# Fitting a nanobody to a charged and aromatic groove on a TNase-like domain

How does one small protein hold a surface that is acidic in one place, basic in another, and lined with proline and aromatic rings in between? That is the problem posed by this TNase-like domain-containing protein from Cyanobacteriota. Acidic side chains invite a positive partner, arginines invite a negative one, and the greasy patches reward close-fitting carbon. The binder is a nanobody, whose three CDR loops do most of the touching.

Everything here, structures and binding effects alike, is computed; nothing has been measured.

Target sequence: MGRWLWVGLMVVVLGWGGPAMAAPPLLQFFDGDNFALLQNGIKTKVTLACVGTPTLEAPGGRQARRALREALWGKPLSLRVLAKDAYGRLVAEVFAEENINRALVTQGIAHVDEPFRRECAAYFPP

Starting nanobody: DVQLVESGGGLVQPGGSLRLSCAASESTFSGYSMAWYRQGPGEQRELVAVIRKGGDTFYADSVKGRFTISRDNAKNMVYLLMSNLRPEDTAVYYCNRAGGDPWGQGTQVTVSS

Predicted structure:
Amino acid sequence: MGRWLWVGLMVVVLGWGGPAMAAPPLLQFFDGDNFALLQNGIKTKVTLACVGTPTLEAPGGRQARRALREALWGKPLSLRVLAKDAYGRLVAEVFAEENINRALVTQGIAHVDEPFRRECAAYFPP
Amino acid sequence: DVQLVESGGGLVQPGGSLRLSCAASESTFSGYSMAWYRQGPGEQRELVAVIRKGGDTFYADSVKGRFTISRDNAKNMVYLLMSNLRPEDTAVYYCNRAGGDPWGQGTQVTVSS
Repeated sequence: MGRWLWVGLMVVVLGWGGPAMAAPPLLQFFDGDNFALLQNGIKTKVTLACVGTPTLEAPGGRQARRALREALWGKPLSLRVLAKDAYGRLVAEVFAEENINRALVTQGIAHVDEPFRRECAAYFPP
Repeated sequence: DVQLVESGGGLVQPGGSLRLSCAASESTFSGYSMAWYRQGPGEQRELVAVIRKGGDTFYADSVKGRFTISRDNAKNMVYLLMSNLRPEDTAVYYCNRAGGDPWGQGTQVTVSS
């Protein structure tokens, strides 16, 4: 029971310590900081915690969506959920071999989102 | 450069309403969470409301249920609809993005009988 909680919200692609996998989740990308997991007919929307990217129509928006897709595609994912909004969307840190939220900031694709500064202190440089 | 202008403040009676507006440059606005802050006399500036680019909102407990933040991404505008105003809402209200760039002059809201 405790073994499948060490990664927070699990991704079913690899099935570490879990039951046999049904189908892996599909990923749908909306922009550079918003995507969805589709699994077993259930759509779970995720927004990257602590960061933001340009709107899709603004300069750099399509580049940011492409960067997010490339960062997550084909990799085992795990989520550390910080909050859930009023519509059930997860506000989360996303891990795909590394912390993707932070990686996008390092690449200049995303910026740090200051209104969540207390929860996001680890995203600011030392 | 950060460029933003707050407007819509004024003198209002307790129980009244005001709508604040914030016009921002695209470089200030696009992709950022936008927020309203306020600073009362002799007080520190405090966060009032936040809206993420996708429309998710957060409110300080003191204003929840009375204030509504909204944004128009096509016009780079942020709004704060304040309802059921009280004397403790008296402050200079500031709009800004996350990251704490230079502050504008703000817009004064005074709630007085």

Residues are counted straight along each chain as shown, not by an antibody numbering scheme.

## Tyr32 to His with Arg52 to Phe

Can the binder trade a phenol ring for an imidazole in CDR1, and a charge for a ring in CDR2? In the starting design, Tyr32 lies against target His111, while Arg52 forms a salt bridge with target Asp113 and rests on target Phe116.

Result: this mutant is expected to be a weaker binder, so the starting design stays the best design so far. The model gives no reliable placement for either new side chain. One likely factor is that Phe52 has no positive charge to offer Asp113, though the two replacements cannot be separated.

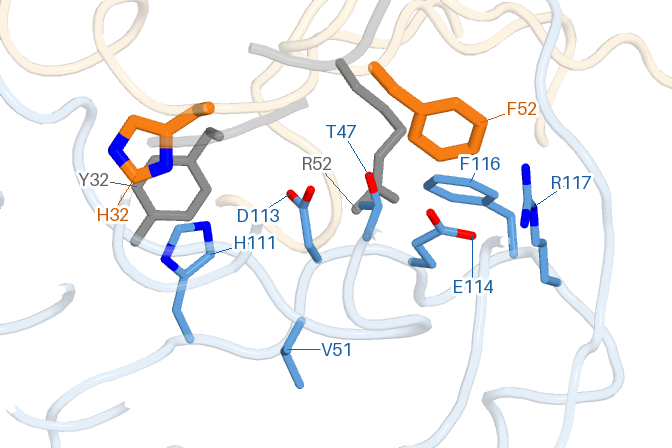
Close-up of Tyr32 to His and Arg52 to Phe, old side chains gray, new ones orange, and target residues including His111, Asp113 and Phe116 blue. Throughout, dashed lines are the polar contacts of just the one model drawn; the text goes by what most predictions agree on, which may be fewer bonds.

## Val50 to Met with Lys53 to Val

What if CDR2 becomes greasier? Val50 sits against target Pro115. Lys53 is far busier: it bridges target Asp31 and Asp33, hydrogen-bonds to Thr53 and to the backbone of Thr53 and Pro54, and touches Thr55.

Result: a weaker binder is expected, and the mutant is set aside. Its new contacts cannot be read with confidence. Valine is uncharged, so it cannot replace lysine's bridges to two aspartates, which may be the main loss; the share of Met50 is unknown.

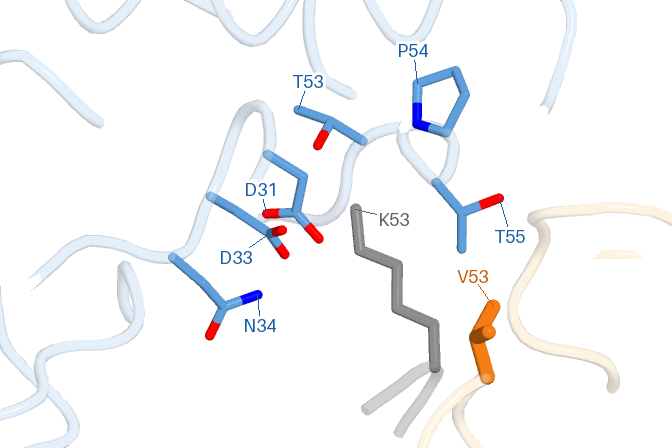
Close-up of Lys53 to Val, with target residues Asp31, Asp33, Thr53 and Pro54.

## Gly54 to Asn with Ala98 to His

Does adding side chains to two small positions help? Gly54, in CDR2, only grazes target Arg89. Ala98, in CDR3, rests against target Asp113, Glu114 and Pro115.

Result: this mutant is expected to be a stronger binder and becomes the best design so far. The backbone of Asn54 now hydrogen-bonds to Arg89, whereas His98 keeps only Pro115. The new hydrogen bond may be what helps, but the pair was changed together and neither replacement earns sole credit.

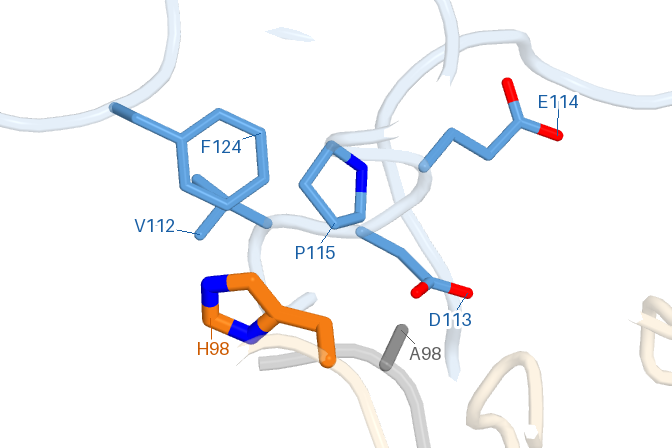
Close-up of Ala98 to His, with target residues Asp113, Glu114 and Pro115.

## Ser30 to Leu with His98 to Val

Can hydrophobic side chains serve at the edge of CDR1 and in CDR3? Ser30 hydrogen-bonds to target Thr55, both side chain and backbone. His98 lies against target Pro115.

Result: the mutant is expected to be a much weaker binder and is not kept. Neither new residue is placed dependably. Leucine cannot form serine's side-chain hydrogen bonds, a plausible cost, but Val98 may matter as much.

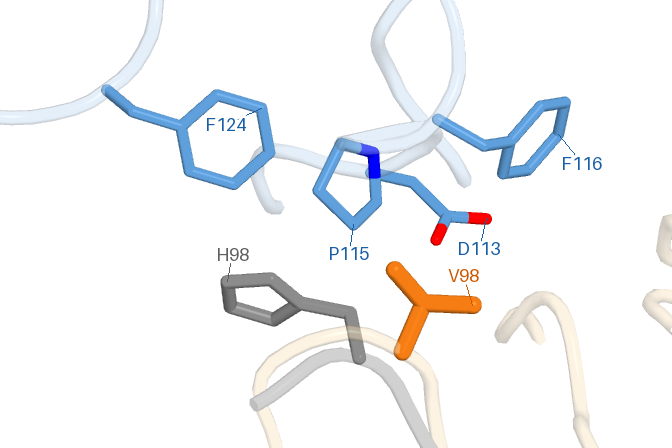
Close-up of His98 to Val, laid onto the earlier design's pose, with target residues Asp113, Pro115 and Phe116.

## Arg52 to Glu with His98 to Val

What happens when the charge at position 52 is reversed? In the current model, Arg52 bridges target Glu114, hydrogen-bonds to the backbone of Leu48 and rests on Phe116, although target Arg117, of like charge, is close by. His98 still meets Pro115.

Result: a far weaker binder is expected, and the best design so far is unchanged. The new contacts are not resolved. Glu52 would probably be repelled by the acidic Glu114, yet Val98 is present here too, so the blame stays shared.

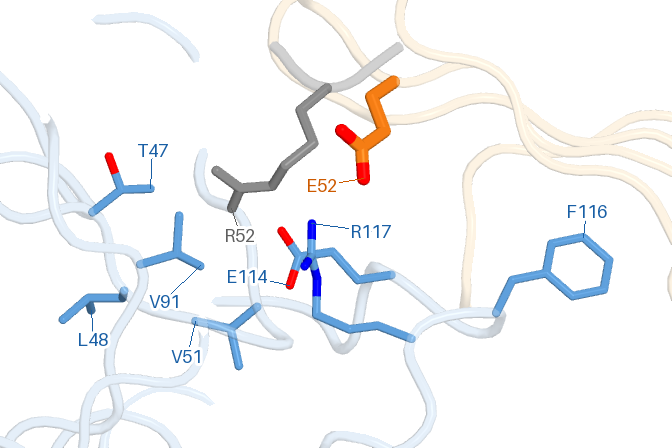
Close-up of Arg52 to Glu, with target residues Leu48, Glu114, Phe116 and Arg117.

## Gly31 to His with Asp56 to Asn

Is there room for a ring in CDR1, and does CDR2 need its acid? Gly31 offers a backbone hydrogen bond to target His111. Asp56 forms a salt bridge with target Arg117.

Result: the prediction is a much weaker binder, and neither replacement is carried forward. No dependable contacts are available for His31 or Asn56. A side chain at position 31, where glycine had none, may crowd the interface; the pairing leaves this unproven.

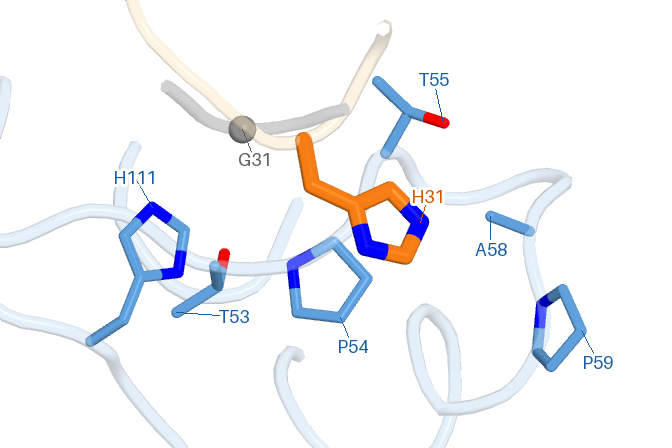
Close-up of Gly31 to His, with target residues Thr53, Pro54, Thr55 and His111.

## Asp56 to Met

Now take position 56 alone: can an uncharged, flexible side chain stand in for the acid? Asp56 has its salt bridge with target Arg117 to lose.

Result: this mutant is expected to be a stronger binder, and Met56 is carried forward. It lies against target Asp85, Arg89 and Val91. Its longer hydrophobic chain probably gains more from this contact than the lost salt bridge was worth.

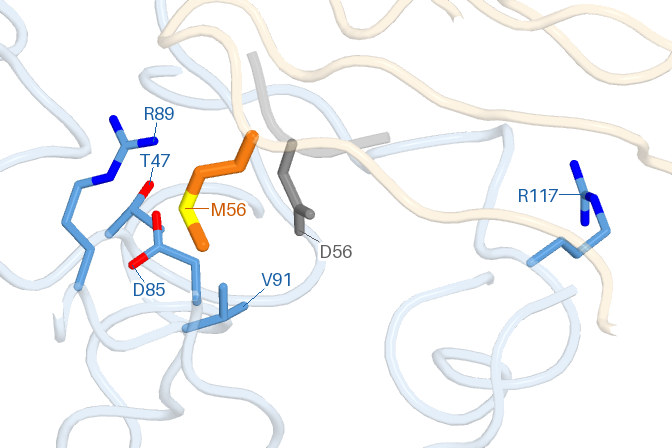
Close-up of Asp56 to Met, with target residues Asp85, Arg89, Val91 and Arg117.

## His98 to Gly

How much does the CDR3 side chain matter? In the current model, His98 has only slight contact with target Glu114.

Result: a stronger binder is expected, so Gly98 joins the best design so far. Gly98 also just grazes Glu114. With so little contact before or after, the interface does not explain the gain; it suggests only that the imidazole was not needed.

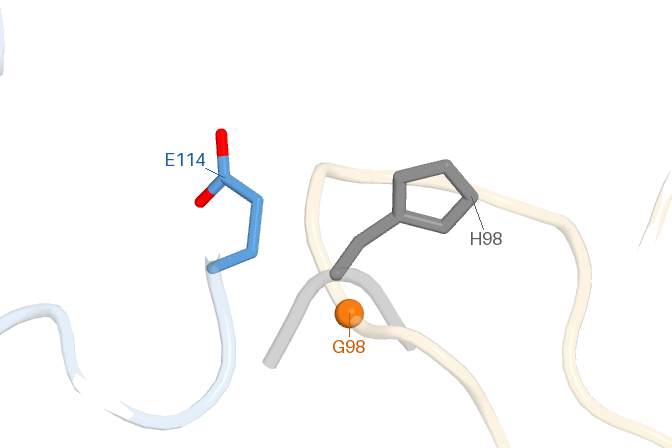
Close-up of His98 to Gly, with target residue Glu114.

## Gly31 to Gln

Would a polar, uncharged side chain suit position 31? Gly31 lies lightly along target Thr53, Pro54, Thr55 and His111.

Result: the mutant is expected to be a weaker binder, and Gly31 stays. Gln31 makes only slight contacts with much the same residues, plus target Ala58. Binder Leu47 gains contact with Pro115, but Ser30 loses its hydrogen bond to Thr55, which may account for part of the cost.

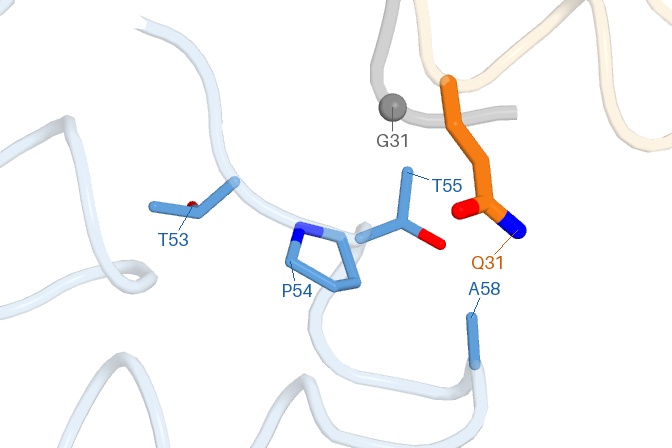
Close-up of Gly31 to Gln, with target residues Thr53, Pro54, Thr55 and Ala58.

## Ser33 to Tyr with Met56 to Trp

If contact is good, are bigger aromatic residues better? Ser33, in CDR1, hydrogen-bonds to target Asp113 and touches Pro115. Met56 covers target Asp85, Arg89 and Val91.

Result: this mutant is expected to be a far weaker binder and goes no further. The model cannot settle where either ring lies. Both replacements are much bulkier than what they replace, so poor fit is a reasonable suspicion, with no way to say at which position.

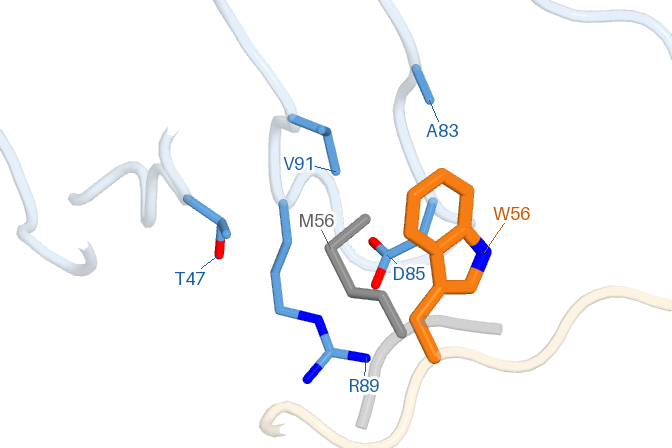
Close-up of Met56 to Trp, with target residues Asp85, Arg89 and Val91.

## Arg52 to Lys with Asp101 to Asn

Does position 52 need arginine itself, or just a positive charge? Arg52 now bridges target Asp113 and hydrogen-bonds to Thr47 and the backbone of Leu48. Asp101, in CDR3, has no lasting contact with the target.

Result: a stronger binder is expected, and both replacements are kept. Lys52 preserves the bridge to Asp113 and rests on Thr47 and Phe116; Asn101 remains out of contact. Leu47 gains target Trp4, while Asn54 loses a hydrogen bond to target Asn34. Keeping the positive charge fits the result, but the separate effects are not known.

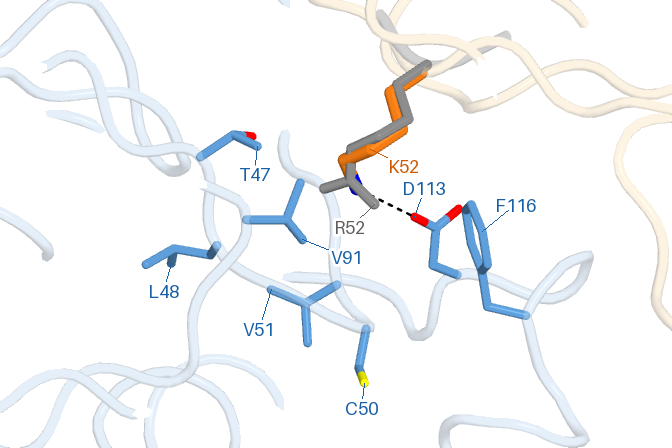
Close-up of Arg52 to Lys, with target residues Thr47, Leu48, Asp113 and Phe116.

## Phe58 to Leu

Can a branched hydrophobic side chain replace a ring? Phe58, late in CDR2, nestles against target Trp6 and Phe116.

Result: the mutant is expected to be a much weaker binder, and Phe58 stays. Leu58 finds no stable contact and the whole pose shifts. New contacts from Ser33, Lys53 and Asn54 do not make up for it, and Leu47 loses Trp4. Leucine lacks the aromatic ring that suited these two aromatic neighbors, a likely reason.

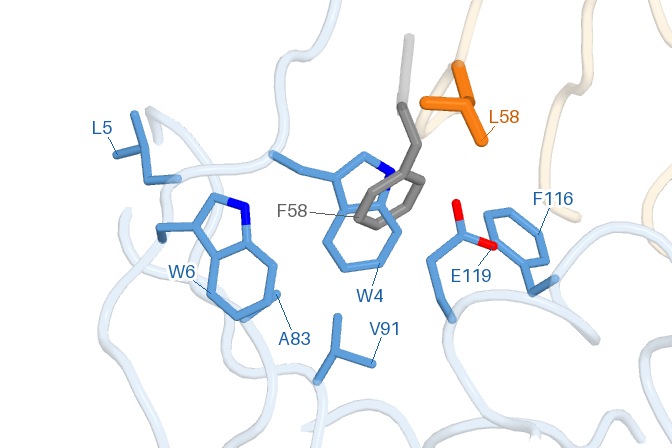
Close-up of Phe58 to Leu, with target residues Trp4, Trp6 and Phe116.

## Tyr32 to Ser with Lys53 to His

Can smaller polar groups take over at two central positions? Tyr32 rests on target His111. Lys53 bridges target Asp31 and Asp33 and hydrogen-bonds to Thr53 and the backbone of Thr53 and Pro54.

Result: a far weaker binder is predicted, and the best design so far holds. Ser32 hydrogen-bonds to His111, and His53 reaches only Asp33. The loss of contacts around lysine's position is a plausible cause, but this mutant alone cannot apportion it.

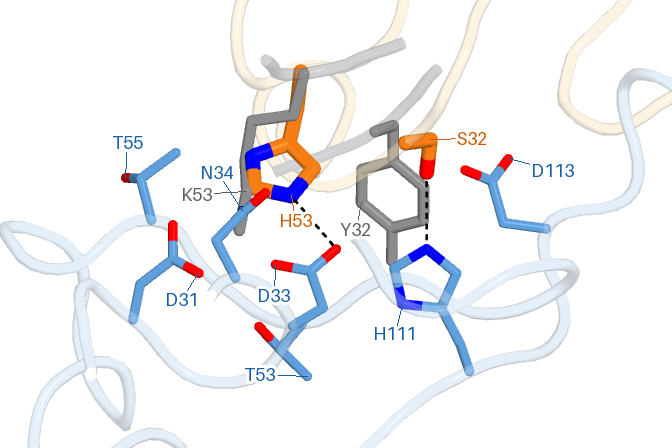
Close-up of Tyr32 to Ser and Lys53 to His, with target residues Asp31, Asp33, Thr53 and His111.

## Ser33 to Arg

Since Ser33 faces target Asp113, would a positive charge do better? The serine hydrogen-bonds to that aspartate and touches Pro115.

Result: the mutant is expected to be a much weaker binder, and Ser33 remains. Arg33 has no trustworthy modelled position. Arginine's size probably outweighs its favorable charge in a place that serine fills.

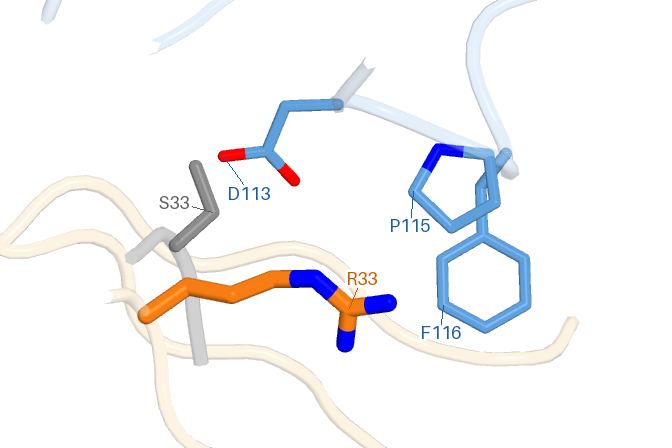
Close-up of Ser33 to Arg, with target residues Asp113, Pro115 and Phe116.

## Lys53 to Ser with Gly98 to Ile

Could a short hydroxyl serve at position 53 while CDR3 gains bulk? Lys53 holds its two aspartates and the Thr53–Pro54 stretch; Gly98 only grazes target Glu114.

Result: a far weaker binder is expected, and neither replacement is kept. Ser53 has slight contact with Thr55, Ile98 with Val112 and Asp113, and the pose moves. Serine is too short and uncharged to restore lysine's bridges, a likely but not isolated cause.

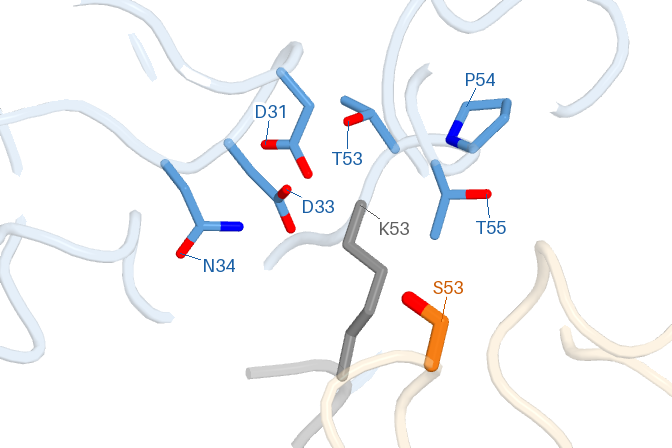
Close-up of Lys53 to Ser, with target residues Asp31, Asp33, Thr53 and Pro54.

## Tyr32 to Ser

What does the CDR1 tyrosine contribute on its own? Its one clear partner is target His111.

Result: this single replacement is expected to give a much weaker binder, so Tyr32 stays. Ser32 scarcely meets His111. The missing aromatic surface is the likely reason, and here no second replacement clouds the reading.

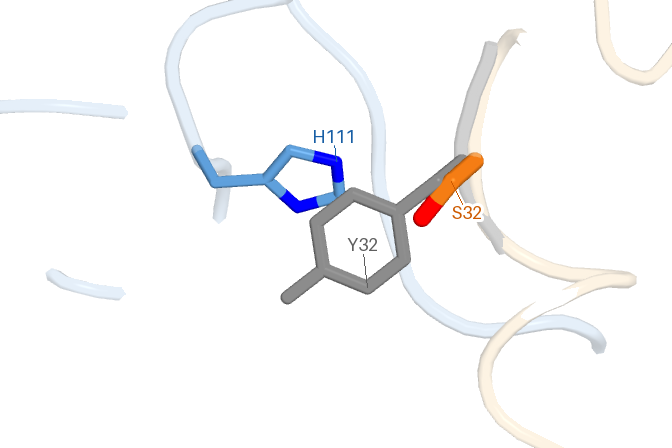
Close-up of Tyr32 to Ser, with target residue His111.

## Asn54 to His with Phe58 to Val

Can CDR2 accept a ring at 54 and a smaller side chain at 58? Asn54 touches target Thr47, and its backbone hydrogen-bonds to Arg89. Phe58 lies against Trp6 and Phe116.

Result: the mutant is expected to be a far weaker binder and is dropped. His54 hydrogen-bonds to target Asp31 and Asn34, but the Arg89 bond is gone; Val58 keeps Phe116 and swaps Trp6 for Trp4. Loss of the Phe58 ring is a probable contributor, with His54's share unresolved.

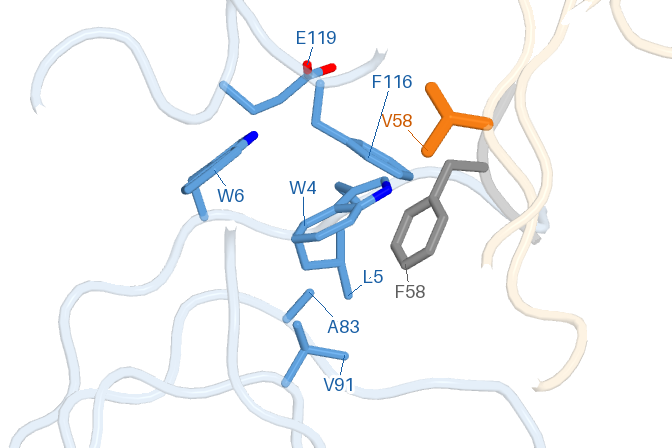
Close-up of Phe58 to Val, with target residues Trp4, Trp6 and Phe116.

## The overall best design

The best design overall carries Lys52, Asn54, Met56, Gly98 and Asn101. It is expected to be a far stronger binder than the starting nanobody, with a confidently modelled interface.

Final nanobody: DVQLVESGGGLVQPGGSLRLSCAASESTFSGYSMAWYRQGPGEQRELVAVIKKNGMTFYADSVKGRFTISRDNAKNMVYLLMSNLRPEDTAVYYCNRGGGNPWGQGTQVTVSS

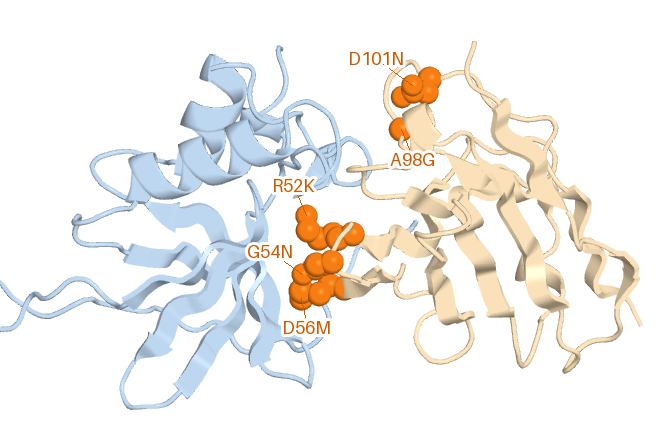
The whole final complex, target pale blue and binder pale orange, with the side chains that differ from the start as orange spheres.

## What this target wants from a binder

The predictions favor an interface carried mainly by CDR1 and CDR2. Two positions have the clearest support from single replacements: an aromatic Tyr32 against target His111, and an aromatic Phe58 against Trp6 and Phe116. Serine at 32 and leucine at 58 each cost a great deal.

Position 52 appears to want a positive charge near Asp113, with lysine preferred in the combination tried. Lys53 seems valuable for Asp31 and Asp33; valine, histidine and serine all accompany losses, though never alone. Position 56 favors flexible, hydrophobic methionine, while the bulkier tryptophan is doubtful.

Small residues suit tight places. Ser33 is preferred over arginine, and Gly31 over glutamine. Gly98 is favored over histidine, and the mutants with valine or isoleucine there do badly, always with a second replacement. Asn54 looks useful through its backbone bond to Arg89, but its effect is not isolated, nor is that of Asn101, which touches nothing.

The predictions therefore advise against stripping out the aromatic rings, placing negative charge at 52, or forcing bulk into positions 31 and 33.